# Mutating a nanobody against a nucleotidyltransferase

The target is a nucleotidyltransferase family protein from an Armatimonadota bacterium. The site combines a helical surface with neighbouring loops, and the binder is a 114-residue nanobody.

Target sequence: MNIVTVLRTLEDLVAEGLLESYAIGGAVAATYYLEPISTQDVDVFIRLPADQRKVVLDPTPILAFLSERGFDTEGEYVMIEGWPVQFLAPPGQLGDEAVEQAETVEADGFPVRIVRAEHLAAIALATGRAKDKARLLMLLEYPQFDRSEFQAIIERHGLRDAWHRFVKEFELEP

Starting nanobody: QVQLQESGGGLVQAGGSLRLSCAASGSIRHIEGMGWYRQAPGKQREFVAISTNLREVYAGSVKGRFTISRDNAKNTVYLQMNSLEPEDTAVYYCNVQTSRREYWGQGTQVTVSA

Here is the predicted structure of the unmutated complex.
């Protein structure tokens, strides 16, 4: 099972004009910064082209393109070489920023856009489920994690109170 | 659909130990984490611990005293609670998380007497 087909497919969607941009988020993006884990759903935050940005997200052109390539759909997932792939609207203005400022990195020699560690952390803080708490703690330990950038992001997006509660809950150093 | 069965609560004296367990059944193919919250009378539900695919994580108030573990073959999470204090008295809720959903148990009472 090879994720490169997923990555190529995302780039093909951009090349075909079906997406303006995208960024991989969620557990797969966390795995890029952290230690490898077993496979998870591939969460892809998308931005549609300006003429496709309607009040309601309409993924039909994307699904049609992928169906022509032989990829089955199961509910909201597209199955690409055994990977459950989900195309998602970015969560609020924080999510929009995360897609806009995503990194382009190489995976097995193939370029891919991935949500930055600092945005992943801010999104985890905002979501606040127990698994998101664990993800946030591990991202804070990531050697290249930019604490100043993270603090700027949470300030910009009104997450200071959530951050103070998190610090208290886990007895972290300020 | 997921069903959670908690057990192991009860009354114990301060300094004692209890072991909670929570077995998950049903369609459980995408569990990302299994853990515990607790709620003392008159307080909000608070995080205790979770075992994820990456690591075990504890609230600061229980770190070093509680140990979480999983038996993946049984889809069961355990909470070993040592050095119990009266402040640990609460209803303990199992919490199971998939990529999109979380599930909650009915709760089991833990009472720590002075």
């Amino acid at each position: 099972m090879n994720i490169v087909t997923v990555l190529r497919t995302l780039e093909d969607l951009v090349a075909e004009g079906l997406l303006e941009s995208y960024a991989i988020g969620g557990a797969v993006a966390a795995t890029y910064y952290l230690e490898p884990i077993s496979t998870q759903d591939v969460d892809v935050f998308i931005r549609l082209p300006a003429d496709q940005r309607k009040v309601v997200l309409d993924p039909t052109p994307i699904l049609a393109f992928l169906s022509e390539r032989g990829f089955d759909t199961e509910g909201e997932y597209v199955m690409i070489e055994g990977w459950p792939v989900q195309f998602l609207a970015p969560p609020g203005q924080l999510g929009d920023e995360a897609v806009e400022q995503a990194e382009t990195v190489e995976a097995d020699g193939f370029p891919v856009r991935i949500v930055r560690a600092e945005h992943l952390a801010a999104i985890a803080l905002a979501t606040g489920r127990a698994k998101d708490k664990a993800r946030l703690l591990m991202l804070l330990e990531y050697p290249q994690f930019d604490r100043s950038e993270f603090q700027a992001i949470i300030e910009r997006h009104g997450l200071r109170d959530a951050w103070h509660r998190f610090v208290k809950e886990f007895e972290l150093e300020p | 659909q997921v069903q959670l069965q908690e057990s192991g609560g009860g009354l114990v004296q301060a300094g004692g130990s209890l072991r909670l367990s929570c077995a998950a059944s049903g369609s459980i193919r995408h569990i990302e984490g299994m853990g515990w919250y607790r709620q003392a009378p008159g307080k909000q539900r608070e995080f205790v611990a979770i075992s994820t695919n990456l690591r075990e994580v504890y609230a600061g108030s229980v770190k070093g005293r509680f140990t979480i573990s999983r038996d993946n073959a049984k889809n069961t999470v355990y909470l070993q609670m040592n050095s119990l204090e009266p402040e640990d008295t609460a209803v303990y809720y199992c919490n199971v998380q998939t990529s999109r959903r979380e599930y909650w148990g009915q709760g089991t009472q833990v009472t720590v007497s002075a």

Every structure and outcome here comes from computation, with nothing measured in the lab. Numbering runs sequentially along each chain rather than following an antibody scheme. Each round mutates the working design, meaning the best nanobody so far.

## Round 1: I50L+R100I

Q: Binder I50 in CDR2 rests against target A130 and K131, while R100 in CDR3 salt-bridges target E76 and hydrogen-bonds to Y77. Is predicted binding tighter, looser or the same with I50L+R100I?

A: Far looser. No reliable pose emerges, so contacts cannot show which mutation is responsible.

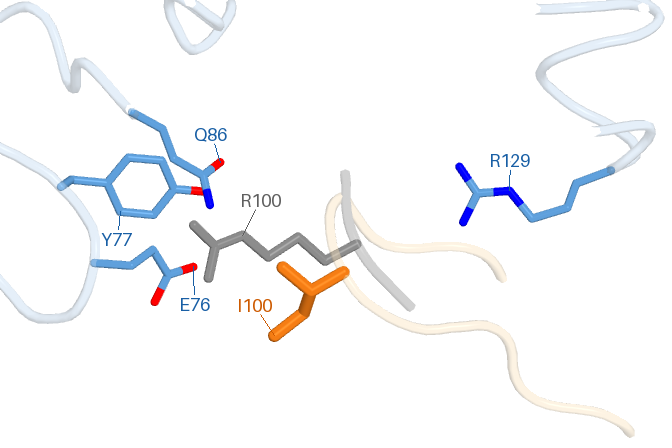
R100I near target E76 and Y77, with the old side chain gray, the new one orange and target residues blue. Only one of the repeated predictions is pictured each time, with dashes for its possible hydrogen bonds; the text follows the consensus of the predictions, so the two can differ.

## Round 2: E32P+Y58F

Q: Binder E32 in CDR1 salt-bridges target K131, and Y58 in CDR2 grazes target F170. Would E32P+Y58F be worth keeping?

A: No, predicted binding falls sharply, leaving no dependable pose. Proline may distort CDR1, though its effect is not isolated.

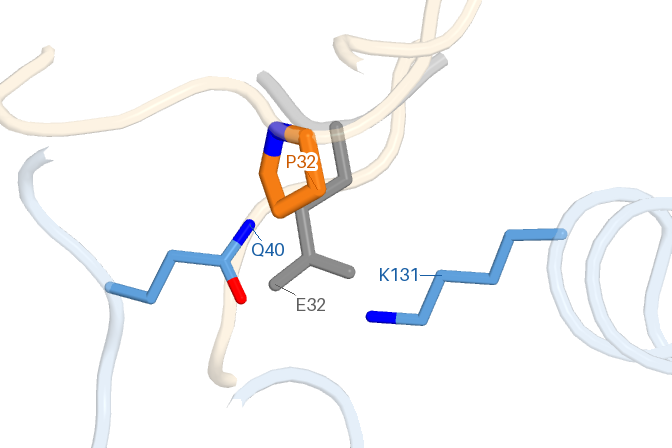
E32P beside target Q40 and K131.

## Round 3: I50E+S99E

Q: Binder I50 touches target A130 and K131, and the backbone of S99 in CDR3 hydrogen-bonds to that lysine. How does I50E+S99E stack up against the working design?

A: Far behind in the prediction, with no convincing placement. Burying a charge at position 50 could be costly.

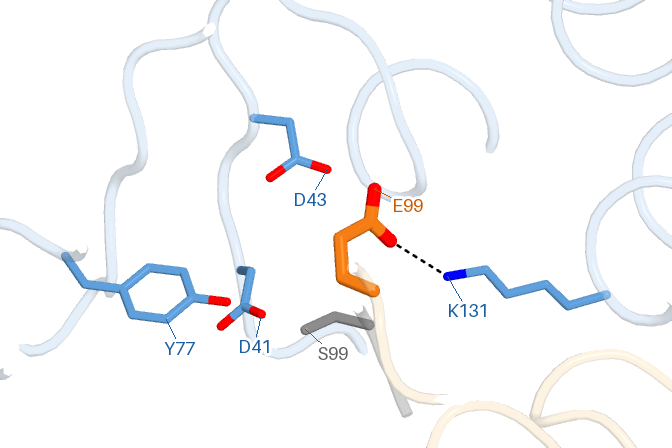
S99E near target D41, D43 and K131.

## Round 4: N53E+L54K

Q: In CDR2, N53 only brushes target I37 and S38, while L54 leans on target I37 and M138. What is the verdict on N53E+L54K?

A: Tighter, as modelled, and this becomes the working design. Binder E53 settles against target I37 and S38, hydrogen-bonding to the serine's side chain and backbone. Binder K54 keeps the leucine's partners, reaches target E35 and bonds to the backbone of P36. Long polar side chains probably suit this loop's available hydrogen-bonding groups. Elsewhere, binder R29 gains a salt bridge to target D41.

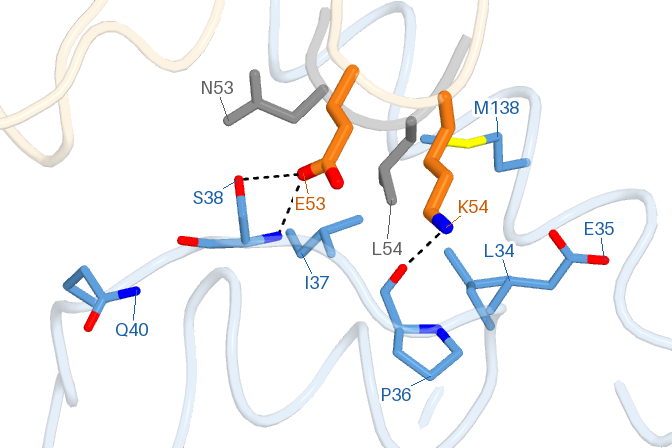
N53E+L54K along target E35, P36, I37 and S38.

## Round 5: R55N+R100N

Q: Binder R55 in CDR2 touches target M138 and salt-bridges E141, while binder R100 now lies against target Q86 and L88. Does R55N+R100N merit keeping?

A: Not especially; predicted binding barely changes, so the working design stays. Binder N55 retains only target M138, while binder N100 hydrogen-bonds to target E76 and Y77. These bonds may offset the lost salt bridge.

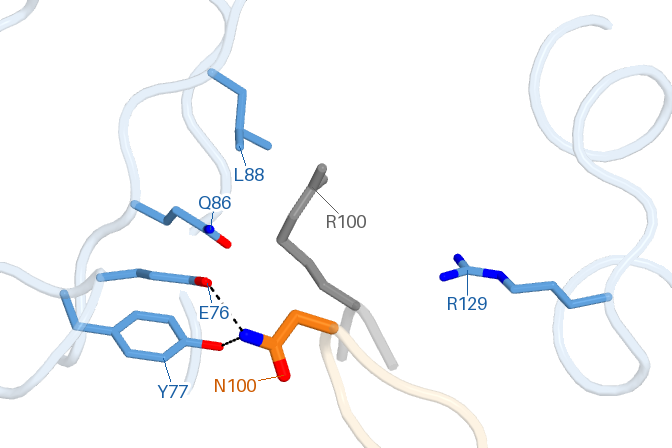
R100N among target E76, Y77, Q86 and L88.

## Round 6: Q97L+E102P

Q: In CDR3, Q97 contacts target K131 and E102 contacts target R129. Where does Q97L+E102P stand against the working design?

A: Far behind in predicted binding, without a trustworthy pose. Leucine may suit these charged surroundings poorly, or proline may bend the loop.

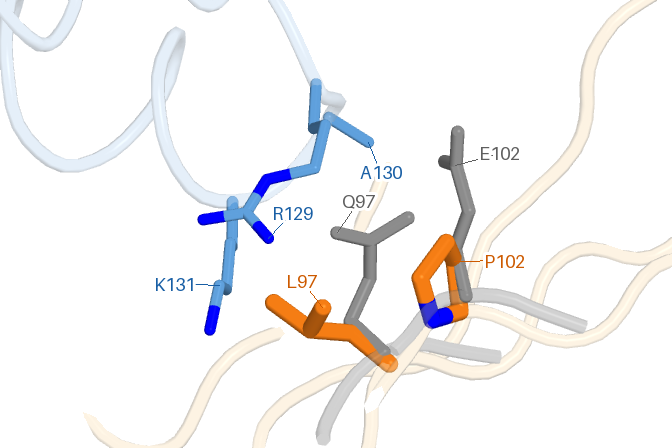
Q97L+E102P laid onto the earlier design's pose, near target R129, A130 and K131.

## Round 7: S99T+R101P

Q: Binder S99 hydrogen-bonds to target D41 and K131, and R101 in CDR3 salt-bridges target E76. Tighter, looser or the same with S99T+R101P?

A: About the same in the prediction, and the pair is set aside. Binder T99 preserves the serine's bonds, as its shared hydroxyl and backbone allow. Binder P101 makes no lasting contact, suggesting that the arginine's salt bridge is dispensable.

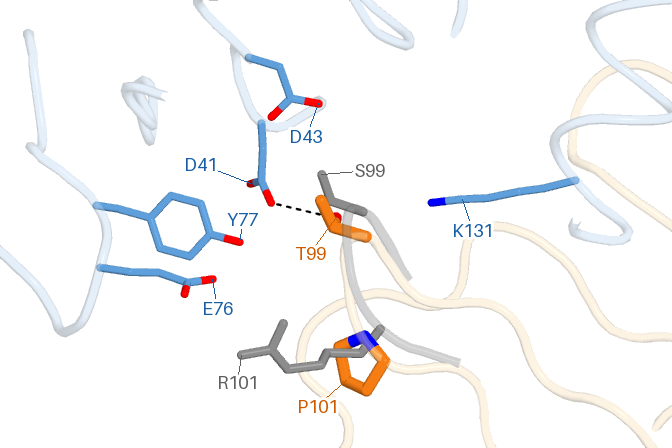
S99T+R101P near target D41, E76 and K131.

## Round 8: I50R+E53V

Q: Binder I50 sits against target A130 and K131, while binder E53 hydrogen-bonds to target S38. Is I50R+E53V worth adopting?

A: No, expected binding drops steeply and no credible pose remains. Arginine may crowd or repel target K131, and valine's side chain cannot hydrogen-bond; either could be responsible.

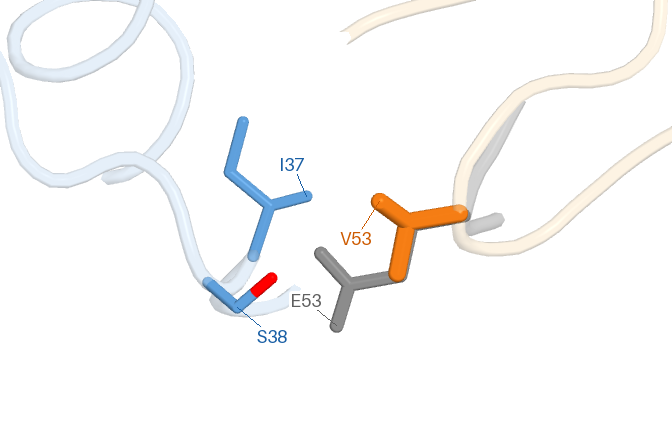
E53V laid onto the earlier design's pose, beside target I37 and S38.

## Round 9: S99G+R101Y

Q: Binder S99 still bonds to target D41 and K131, and binder R101 pairs with target E76. How does S99G+R101Y compare?

A: Roughly level in predicted binding, so it is not adopted. Binder G99 loses target D41 but keeps the backbone bond to K131, and binder Y101 hydrogen-bonds to target E76. Neither original side chain seems essential.

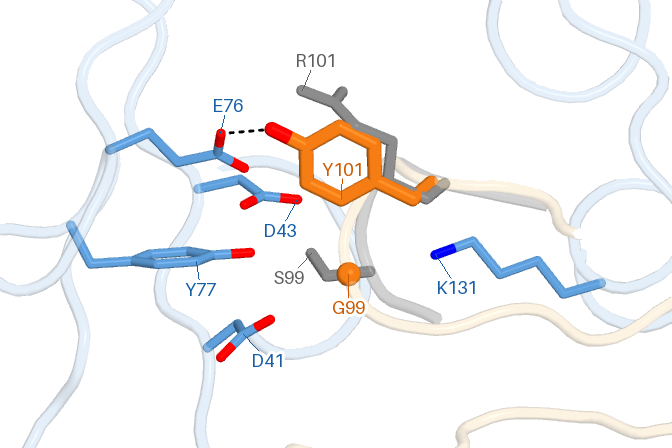
S99G+R101Y with target D41, E76 and K131.

## Round 10: R29Y+Q97D

Q: Binder R29 in CDR1 salt-bridges target D41 and touches Y77 and P84, while binder Q97 rests on target K131. What is the verdict on R29Y+Q97D?

A: Predicted binding is tighter, and both mutations carry forward. Binder Y29 hydrogen-bonds to target D41, which now salt-bridges binder R100. Binder D97 salt-bridges target R129 and bonds to the backbone of A130 and K131. A short acid plausibly suits this basic stretch, though the credit belongs to the pair.

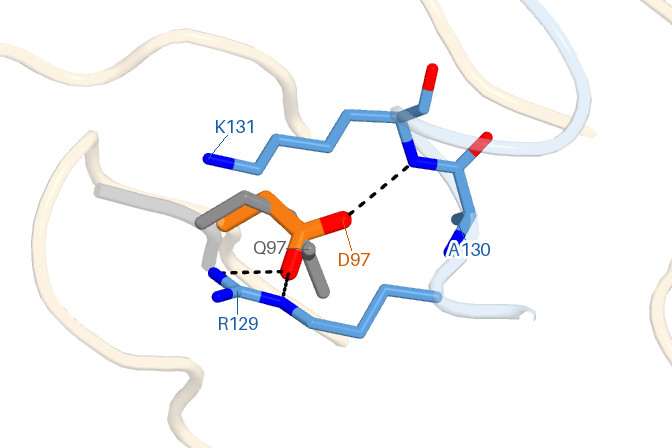
Q97D beside target R129, A130 and K131.

## Round 11: E32S+A59V

Q: Binder E32 salt-bridges target K131, and A59 in CDR2 skims target E169 and F170. Would E32S+A59V earn its place?

A: Not really; computed binding hardly moves, and the working design stands. Binder S32 scarcely reaches target K131, while binder V59 meets target E169. Binder D97 switches its salt bridge from target R129 to K131, perhaps covering for the missing glutamate.

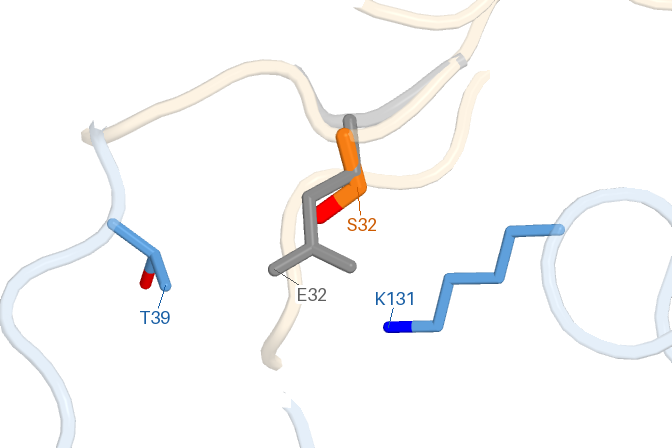
E32S near target T39 and K131.

## Round 12: D97T+R100N

Q: Binder D97 engages target R129, A130 and K131, while binder R100 salt-bridges target D41 and bonds to Y77. How does D97T+R100N measure up?

A: Far behind, by prediction. Binder T97 merely touches target K131, binder N100 hardly reaches the target, and binder Y29 loses target D41. R100N is tolerated in round 5, which points toward the lost aspartate, but the arginine has different partners now, so both losses may matter.

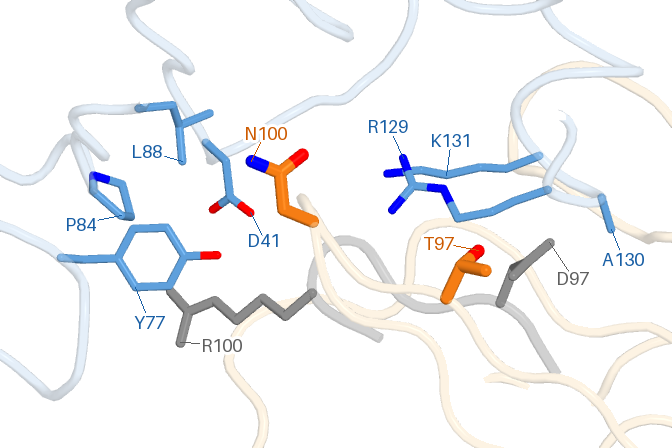
D97T+R100N among target D41, Y77, R129 and K131.

## Round 13: V57F+T98D

Q: Binder V57 in CDR2 contacts target A134, L137 and F170, and the backbone of T98 in CDR3 bonds to target R129 and K131. Tighter, looser or unchanged with V57F+T98D?

A: Tighter in the prediction, making this the working design. Binder F57 covers target A134, L137 and M138, a hydrophobic helical patch that probably welcomes the larger ring. Binder D98 has no persistent contact, though its charge could help indirectly. Meanwhile, binder D97 trades its bonds to the target backbone and R129 for a salt bridge with K131.

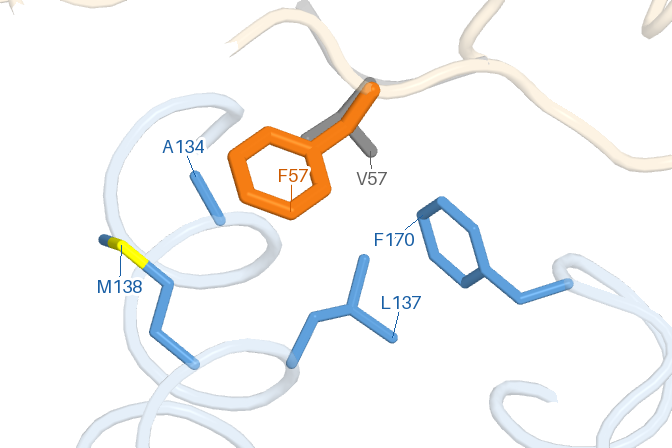
V57F with target A134, L137, M138 and F170.

## Round 14: E53A+E102H

Q: Binder E53 touches target I37 and hydrogen-bonds to S38, while binder E102 lies against target R129. Should E53A+E102H be kept?

A: No, predicted binding declines greatly. Binder A53 loses hold of the target loop and binder H30 no longer rests on target S38, whereas binder H102 still touches target R129. The lost loop contacts are the likelier cause, although neither mutation is tested alone.

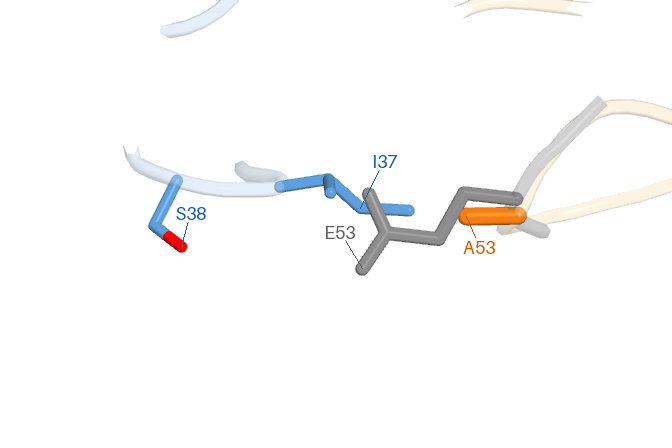
E53A beside target I37 and S38.

## Round 15: E32M+F57W

Q: Binder E32 pairs with target K131, and binder F57 covers target A134, L137 and M138. How does E32M+F57W fare against the working design?

A: It is predicted to fall far behind, with no reliable pose. Since serine is tolerated at position 32, losing the charge seems an incomplete explanation. Tryptophan may be too bulky, or methionine may fit poorly.

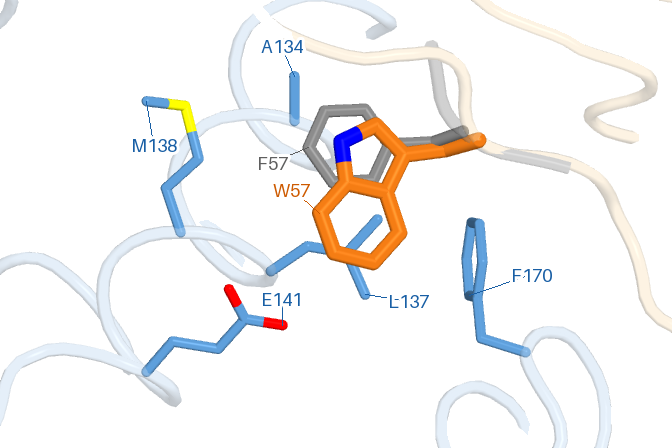
F57W near target A134, L137 and M138.

## What this target wants

The best design comes from round 13 and carries R29Y+N53E+L54K+V57F+Q97D+T98D. It is predicted to bind far better than the starting nanobody, with a confidently modelled interface.

Final sequence: QVQLQESGGGLVQAGGSLRLSCAASGSIYHIEGMGWYRQAPGKQREFVAISTEKREFYAGSVKGRFTISRDNAKNTVYLQMNSLEPEDTAVYYCNVDDSRREYWGQGTQVTVSA

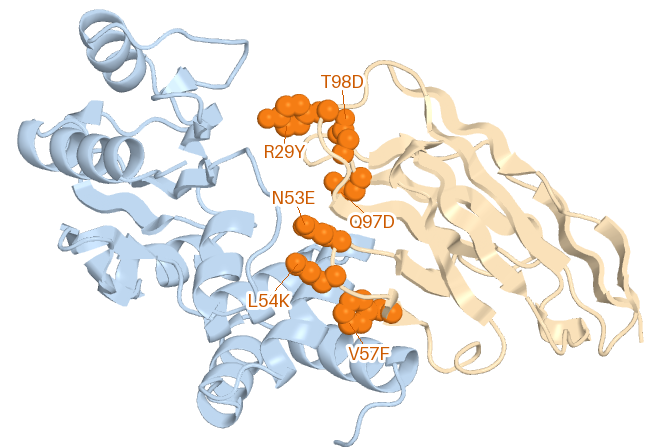
The whole final complex, with the target pale blue, the binder pale orange and side chains that differ from the start as orange spheres.

The predictions favor a hydrophobic centre with polar contacts around it. Binder I50 and the unmutated framework residues Y37 and F47 gather around target A130, while binder F57 covers the adjoining helical patch. At the edges, the favored combination has binder E53 bonding to target S38, binder D97 facing the target's basic R129 and K131, and binder Y29 and R100 meeting target D41.

Binder positions 55, 59, 99 and 101 appear more forgiving. Because every mutation comes paired, the cautions are inferences: the predictions favor leaving binder I50 alone and avoiding small nonpolar residues at 53, leucine or threonine at 97, tryptophan at 57, and proline at 32 or 102.